Mutating a minibinder against a lipoyl-binding domain

The target was a lipoyl-binding domain-containing protein from Chloroflexota.

Target sequence: MAKVPVYMPKFGMTMTAGLIAEWLFAEGERVERGKPIALVETEKVQTELEAPATGVLTDIRFQDGAEAPVGEIIAHVITED

Starting binder sequence: SRHAIFAQLVAALRELPDKDRLAEAALNGDEERFFEIVSKYPIEPEQAELLRTPEDRRRVFEKFKKRVEAVLRFRAKQ

The predicted pose of the binder on its target:
Amino acid sequence: MAKVPVYMPKFGMTMTAGLIAEWLFAEGERVERGKPIALVETEKVQTELEAPATGVLTDIRFQDGAEAPVGEIIAHVITED
Amino acid sequence: SRHAIFAQLVAALRELPDKDRLAEAALNGDEERFFEIVSKYPIEPEQAELLRTPEDRRRVFEKFKKRVEAVLRFRAKQ
């Protein structure tokens, strides 16, 4: 088992934080690498945050409506490896 | 899941060609105008389930409005 961190990515050059508009999955649900797991709003656009690995979404640290700094760990994915 | 479909429907409405008119209707509390605009667009079958009853439509409207308000507050800080 490995814990893969989910980071708030830098979607734009001037972006310092993103608004987590909504998680598409709850803690304990399975997610697939490369598929959307949250909706993020930036200063210009709405975009999708994708799972970094296939596994179980866990340890959500920023709920819907929260702002997370770029590079902050916002959740984890527990993989079977 | 129903939660993910609900979230994705609201996100899709935020990206429609009429998104600014939808945002205006939502901020004005004009649910009737909001769904008048939405009705012009094709809706995926699983998303249509979330628009079936007046109660379901009200939930979509309120979620959209809250999202627009949150985005406006966030972007005002930037």

All structures and all changes in binding were predicted, not measured.

Round 1. The mutation E15D shortened a glutamate in binder helix 1 that only grazed target Q46. Predicted binding afterward was about the same, and the starting design remained the running best. The aspartate made no lasting contact with the target, suggesting that the glutamate's light touch had been worth little.

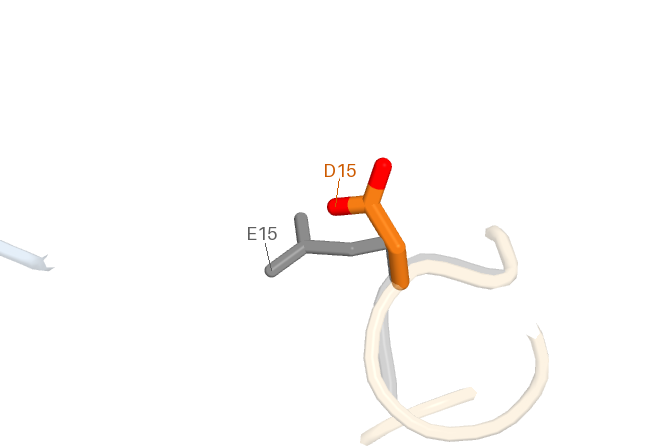
E15D, with the old binder laid onto the new pose, the old side chain gray and the new one orange; target residues, blue in close-ups, are too distant to be drawn here. The close-ups each come from a single predicted structure, whose polar contacts are dashed; the text goes by what most predictions agree on, which may be fewer bonds.

Round 2. R67M and K77W replaced two basic residues in binder helix 5. R67 had rested against target A21 and E22 and formed a salt bridge with E22, while K77 had paired with target E67. Binding was predicted to be greatly reduced, and both mutations were dropped. The variant could not be placed reliably on the target. Losing two charge pairs was a plausible cause, but the effects of the mutations could not be separated.

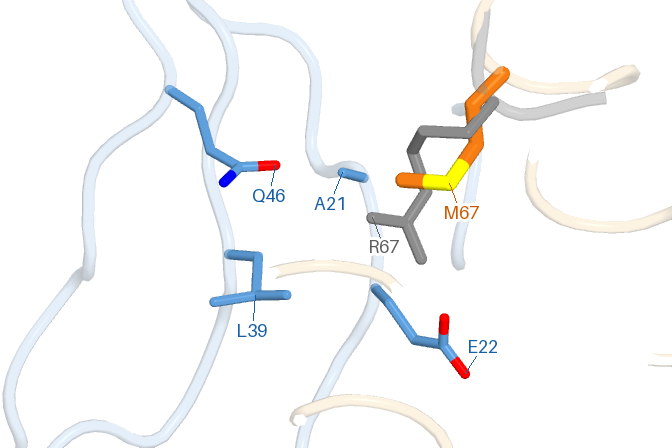
R67M, with the variant laid onto the earlier design's pose, beside target A21, E22, L39 and Q46.

Round 3. E15N put a neutral amide in place of the binder glutamate that brushed target Q46. Benchmarked against the running best, the variant ranked about equally for predicted binding and was not kept. The asparagine also only skimmed Q46, so the negative charge appeared dispensable in this design.

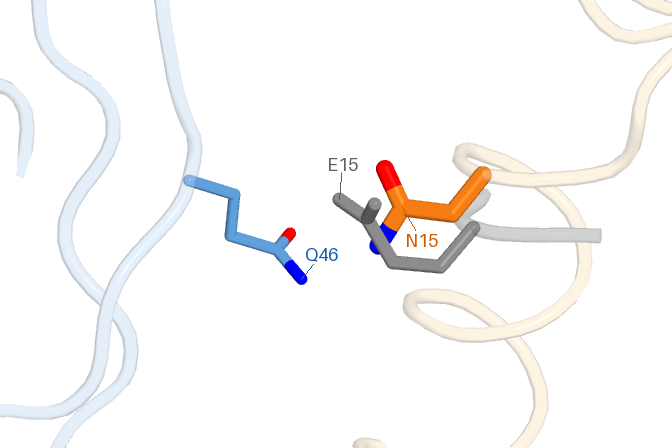
E15N beside target Q46.

Round 4. R67F and R75W exchanged two arginines of binder helix 5 for aromatic residues. R67 had contacted target A21 and E22. R75 had formed a salt bridge with target E41, hydrogen-bonded to the backbone of E43 and leaned on K44. Binding was expected to decrease sharply relative to the running best, and the pair was discarded. No dependable bound arrangement emerged. The rings probably could not replace the arginines' pairing with target glutamates, although neither mutation was tested alone.

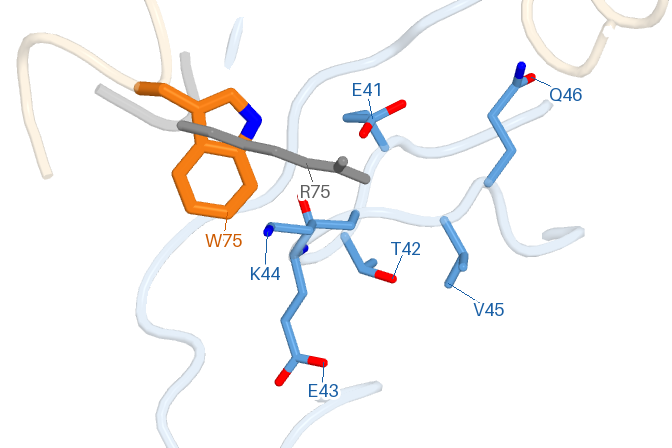
R75W with the target stretch from E41 to Q46.

Round 5. F74M replaced a phenylalanine in binder helix 5 that lay against target A17, G18, L19, T42 and E67. Modeling suggested that the mutation greatly loosened binding, so F74 stayed. The binder's position on the target became uncertain. Since methionine is also nonpolar, the site seemed to depend on the phenyl ring's broad, rigid shape as well as its hydrophobicity.

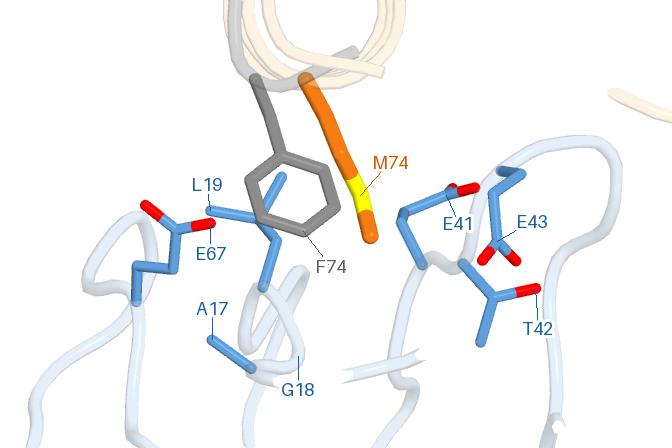
F74M among target residues including A17, G18, L19, T42 and E67.

Round 6. K77Q removed the charge from the lysine in binder helix 5 that formed a salt bridge with target E67. The change hurt predicted binding and was rejected. The complex could not be modeled with confidence. Glutamine can donate hydrogen bonds but cannot form an ion pair, which pointed to a need for positive charge here.

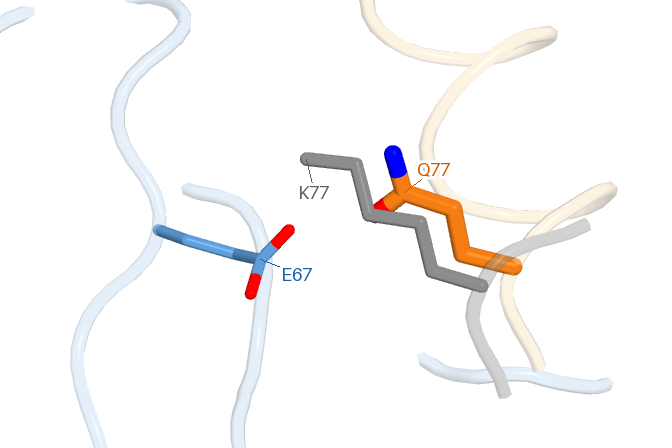
K77Q beside target E67.

Round 7. A4H enlarged an alanine in binder helix 1 that just reached target L24. Computed binding after the mutation was essentially the same, and the alanine was retained. Despite its size, the histidine touched L24 just as lightly, apparently adding no useful surface.

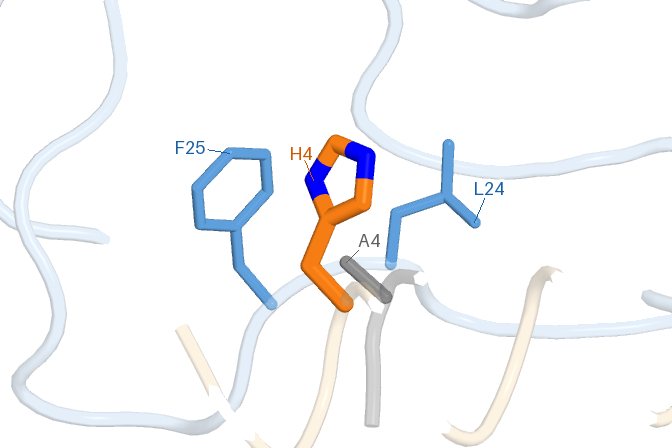
A4H near target L24 and F25.

Round 8. E15L placed a hydrophobic side chain where the binder's glutamate grazed target Q46. Binding was predicted to be roughly unchanged, and the running best stood. The leucine found no steady partner. Elsewhere, binder R67 gained a salt bridge with target D64, and binder H3 lost its hydrogen bond to the backbone of target W23. These shifts may have been minor or may have offset each other.

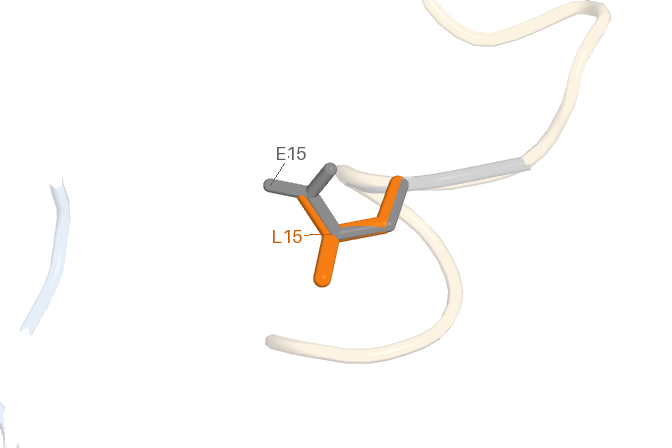
E15L, with the old binder laid onto the new pose and no target residue near enough to be drawn.

Round 9. A4M gave a long, flexible side chain to the binder position that lightly touched target L24. Compared with the running best, the variant ranked about level for predicted binding and was set aside. The methionine did settle against target L24 and F25, so the contacts alone did not explain the result. Ordering a flexible side chain may have cost as much as the packing returned.

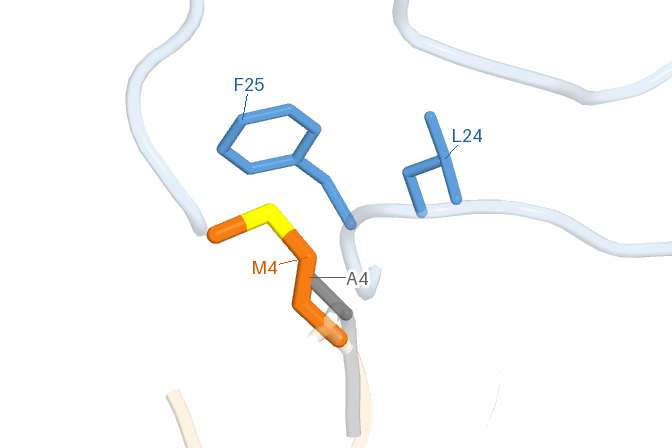
A4M near target L24 and F25.

Round 10. A11F put an aromatic ring on binder helix 1, where alanine had scarcely reached target L39 and Q46. Binding was expected to increase, and the variant became the running best. F11 packed against target L39, Q46, T47 and E48, and its backbone hydrogen-bonded to Q46. Binder Q8 also gained a hydrogen bond to target E48, and binder E15 now rested on Q46. The ring probably filled space that alanine had left open, covering the leucine and the carbon-rich parts of its polar neighbors.

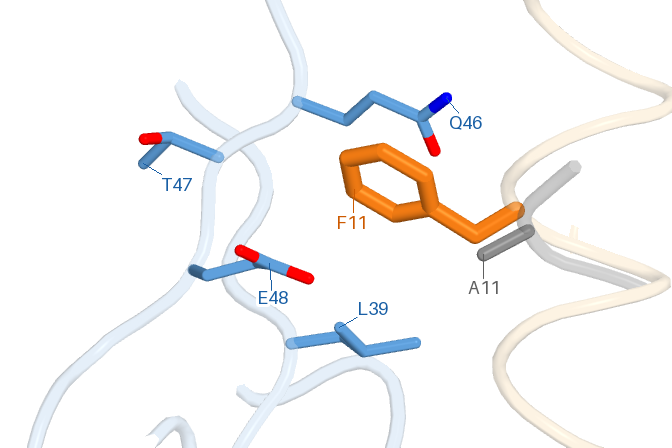
A11F with target L39, Q46, T47 and E48.

Round 11. A70M lengthened an alanine in binder helix 5 that made glancing contact with target L19. The modeled complex suggested tighter binding, and the mutation joined A11F in the running best. The methionine lay against target L19 and G65. Its reach likely let it bury nonpolar surface on the leucine and approach the backbone at the glycine, which has no side chain in the way.

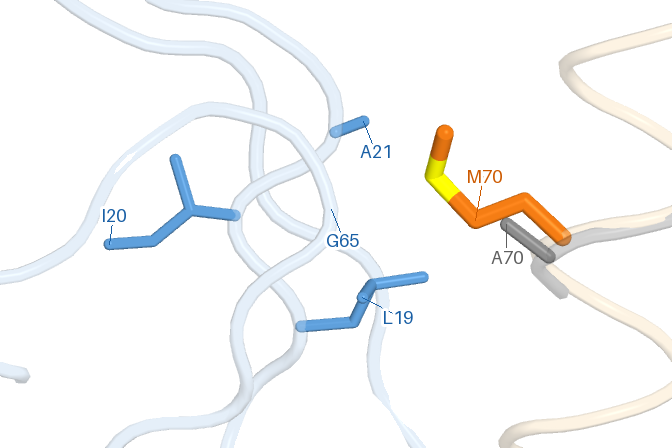
A70M with target L19, I20, A21 and G65.

Round 12. E15Q neutralized the binder glutamate, which by now both packed against target Q46 and hydrogen-bonded to it. The change hurt predicted binding and was not carried forward. Glutamine preserved the packing but lost the hydrogen bond. Because the two side chains are nearly the same size, the likely difference was the carboxylate's greater strength as a hydrogen-bond acceptor.

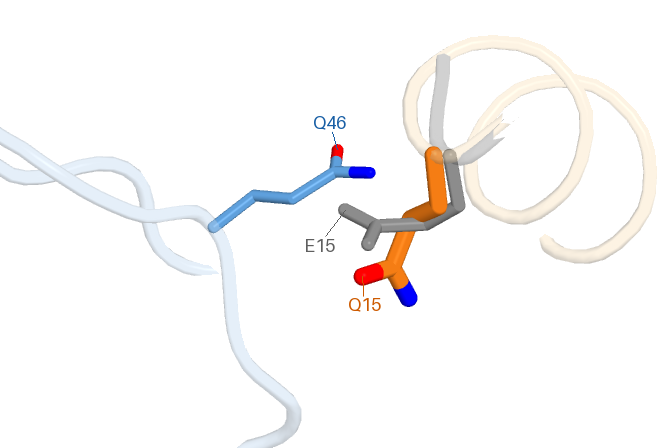
E15Q beside target Q46.

Round 13. E15L was tried again, this time removing a binder glutamate that was hydrogen-bonded to target Q46. Predicted binding after the mutation was weaker, so E15 stayed. Leucine leaned on Q46, but its side chain could not hydrogen-bond. The same mutation had been neutral in round 8, presumably because there had then been no such bond to lose. A position's tolerance can change as the interface around it develops.

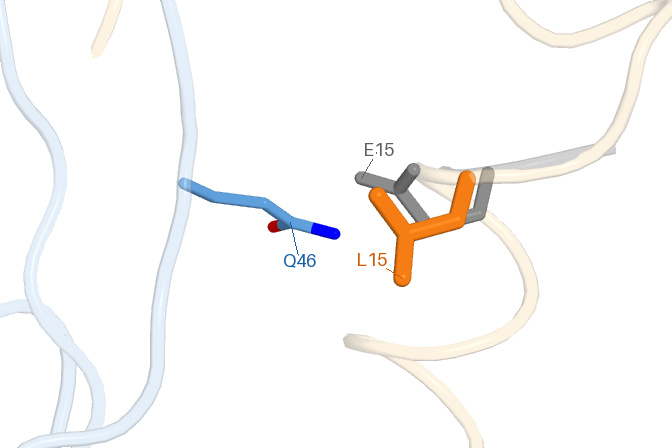
E15L beside target Q46.

Round 14. F11W enlarged the binder ring that covered target L39, Q46, T47 and E48. Binding was predicted to be reduced, and phenylalanine was retained. Tryptophan touched the same residues and kept the backbone hydrogen bond to Q46, so the contacts offered no explanation. The bulkier indole may have fitted the space less comfortably.

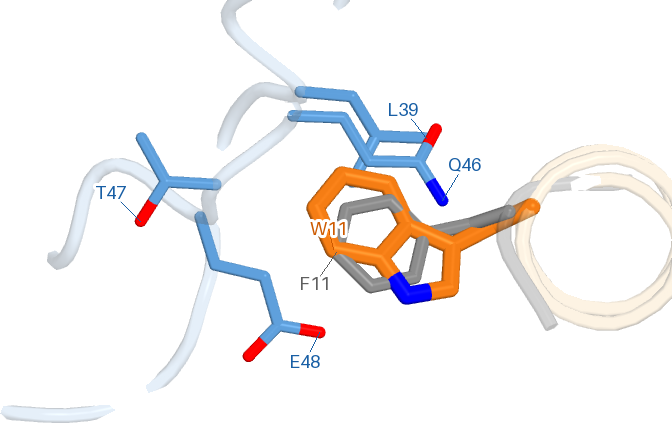
F11W with target L39, Q46, T47 and E48.

Round 15. F74R introduced a positive charge where the binder's phenyl ring sat against target G18, L19, T42 and E67. Set against the running best, the variant ranked far lower for predicted binding and was discarded. It had no well-defined placement on the target. Even with target E67 nearby, a flexible, charged side chain apparently could not make up for the ring's nonpolar packing.

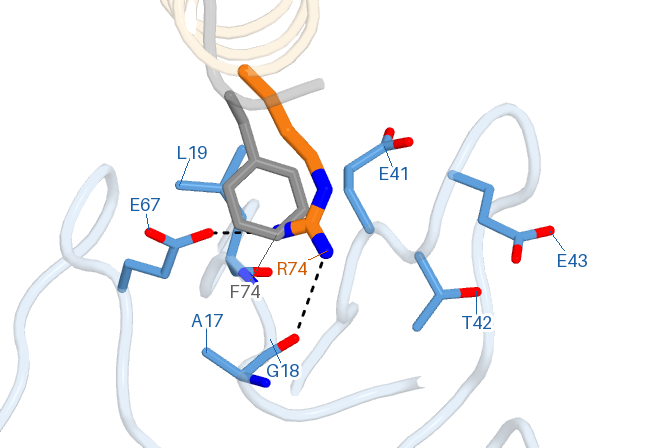
F74R among target residues including G18, L19, T42 and E67.

Round 16. E15R and F74Y altered binder helices 1 and 5 together. E15 had hydrogen-bonded to target Q46, and F74 had covered target G18, L19, T42 and E67. Binding was expected to fall steeply relative to the running best, and neither mutation was kept. No trustworthy model of the complex resulted. Loss of the glutamate's hydrogen bond, poor accommodation of the tyrosine hydroxyl, or both could have been responsible.

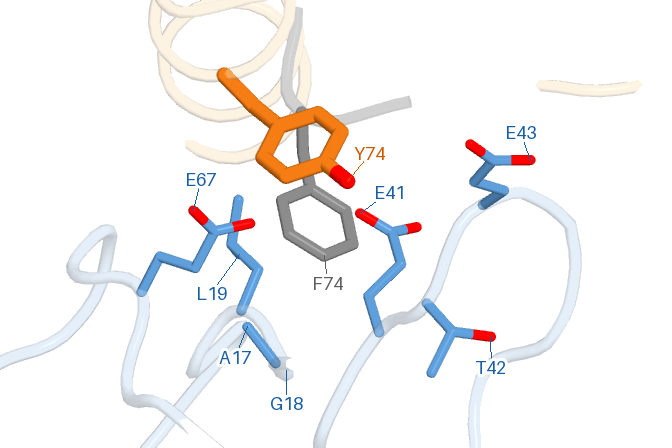
F74Y among target residues including G18, L19, T42 and E67.

Round 17. F74H substituted a smaller, polar ring for the binder phenylalanine lying on target G18, L19, T42 and E67. The modeled complex suggested looser binding, and F74 was retained. Histidine contacted L19 and E67 and hydrogen-bonded to E67, but no longer packed against G18 or T42. Binder M70 gained contact with target A21, while binder R75 lost its salt bridge with target E41 and its packing against E43 and K44. The penalty was smaller than with methionine or arginine, perhaps because a flat ring preserved part of the fit.

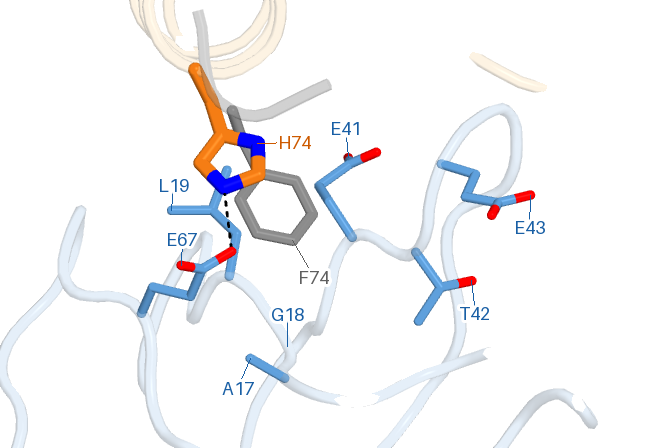
F74H among target residues including G18, L19, E41, T42, E43 and E67.

Round 18. E15R, now alone, reversed the charge of the binder residue hydrogen-bonded to target Q46. The change hurt computed binding and was dropped. Arginine only brushed Q46, and binder R75 lost its packing against target K44. As with glutamine and leucine, the missing hydrogen bond was the likely cause. The loss was smaller than in round 16, suggesting that F74Y had added to the damage there.

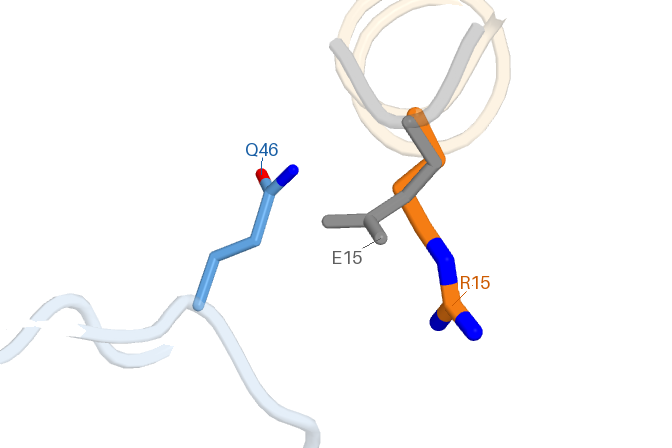
E15R beside target Q46.

Round 19. Q8L and K77R were made together. In binder helix 1, Q8 had packed against target L24 and hydrogen-bonded to target E48; in helix 5, K77 had paired with target E67. Predicted binding after the mutations was stronger, and both entered the running best. L8 only grazed target L24, L39 and E48, while R77 maintained the salt bridge. These contacts did not account for the gain, and neither mutation could be credited alone.

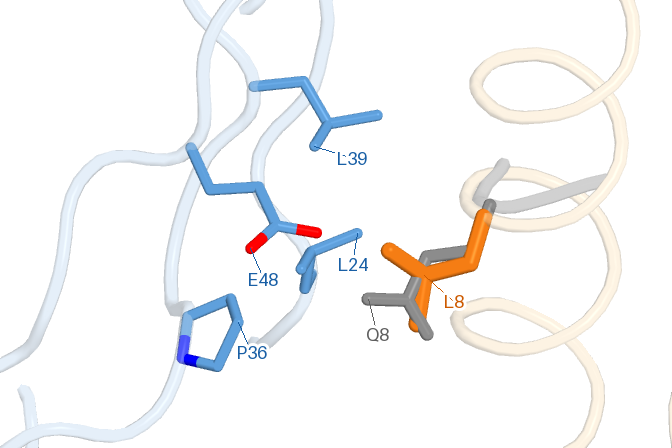
Q8L with target L24, P36, L39 and E48.

The best design overall carried Q8L, A11F, A70M and K77R. It ranked far above the starting design for predicted binding, and its interface was modeled with confidence.

Final binder sequence: SRHAIFALLVFALRELPDKDRLAEAALNGDEERFFEIVSKYPIEPEQAELLRTPEDRRRVFEKFKKRVEMVLRFRARQ

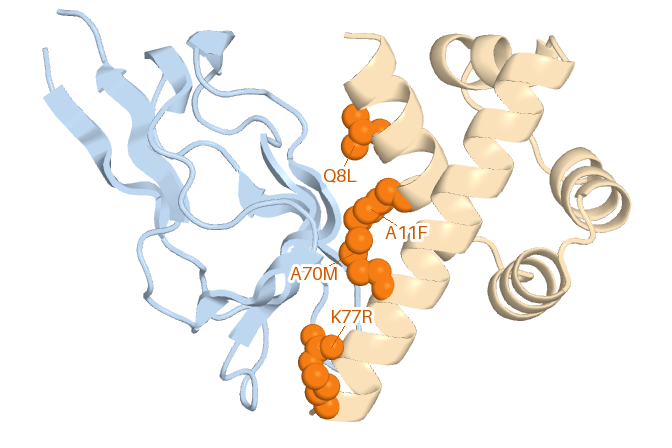
The final complex, with the target pale blue, the binder pale orange and the side chains changed by Q8L, A11F, A70M and K77R as orange spheres.

Against this target, the predictions favored well-fitted nonpolar side chains on two binder helices. Phenylalanine suited position 74, over target G18, L19, T42 and E67, and position 11, over target L39 and Q46 to E48. Methionine at position 70 extended the packing across target L19, A21 and G65.

Around these residues, the predictions favored positive charges facing the target's glutamates. Binder K63 and R67 paired with target E22, binder R14 and R75 with target E41, and lysine or arginine at binder position 77 with target E67, although only the last charge was tested in isolation. Once F11 and M70 were present, binder position 15 was best served by a glutamate hydrogen-bonded to target Q46. Leucine at binder position 8 was supported only in company with R77, and extra bulk at position 4 brought no evident benefit.

The predictions argued against trading the binder's salt-bridging residues for uncharged ones, enlarging F11 to tryptophan, replacing E15 once its hydrogen bond had formed, and especially exchanging F74 for a flexible or more polar side chain.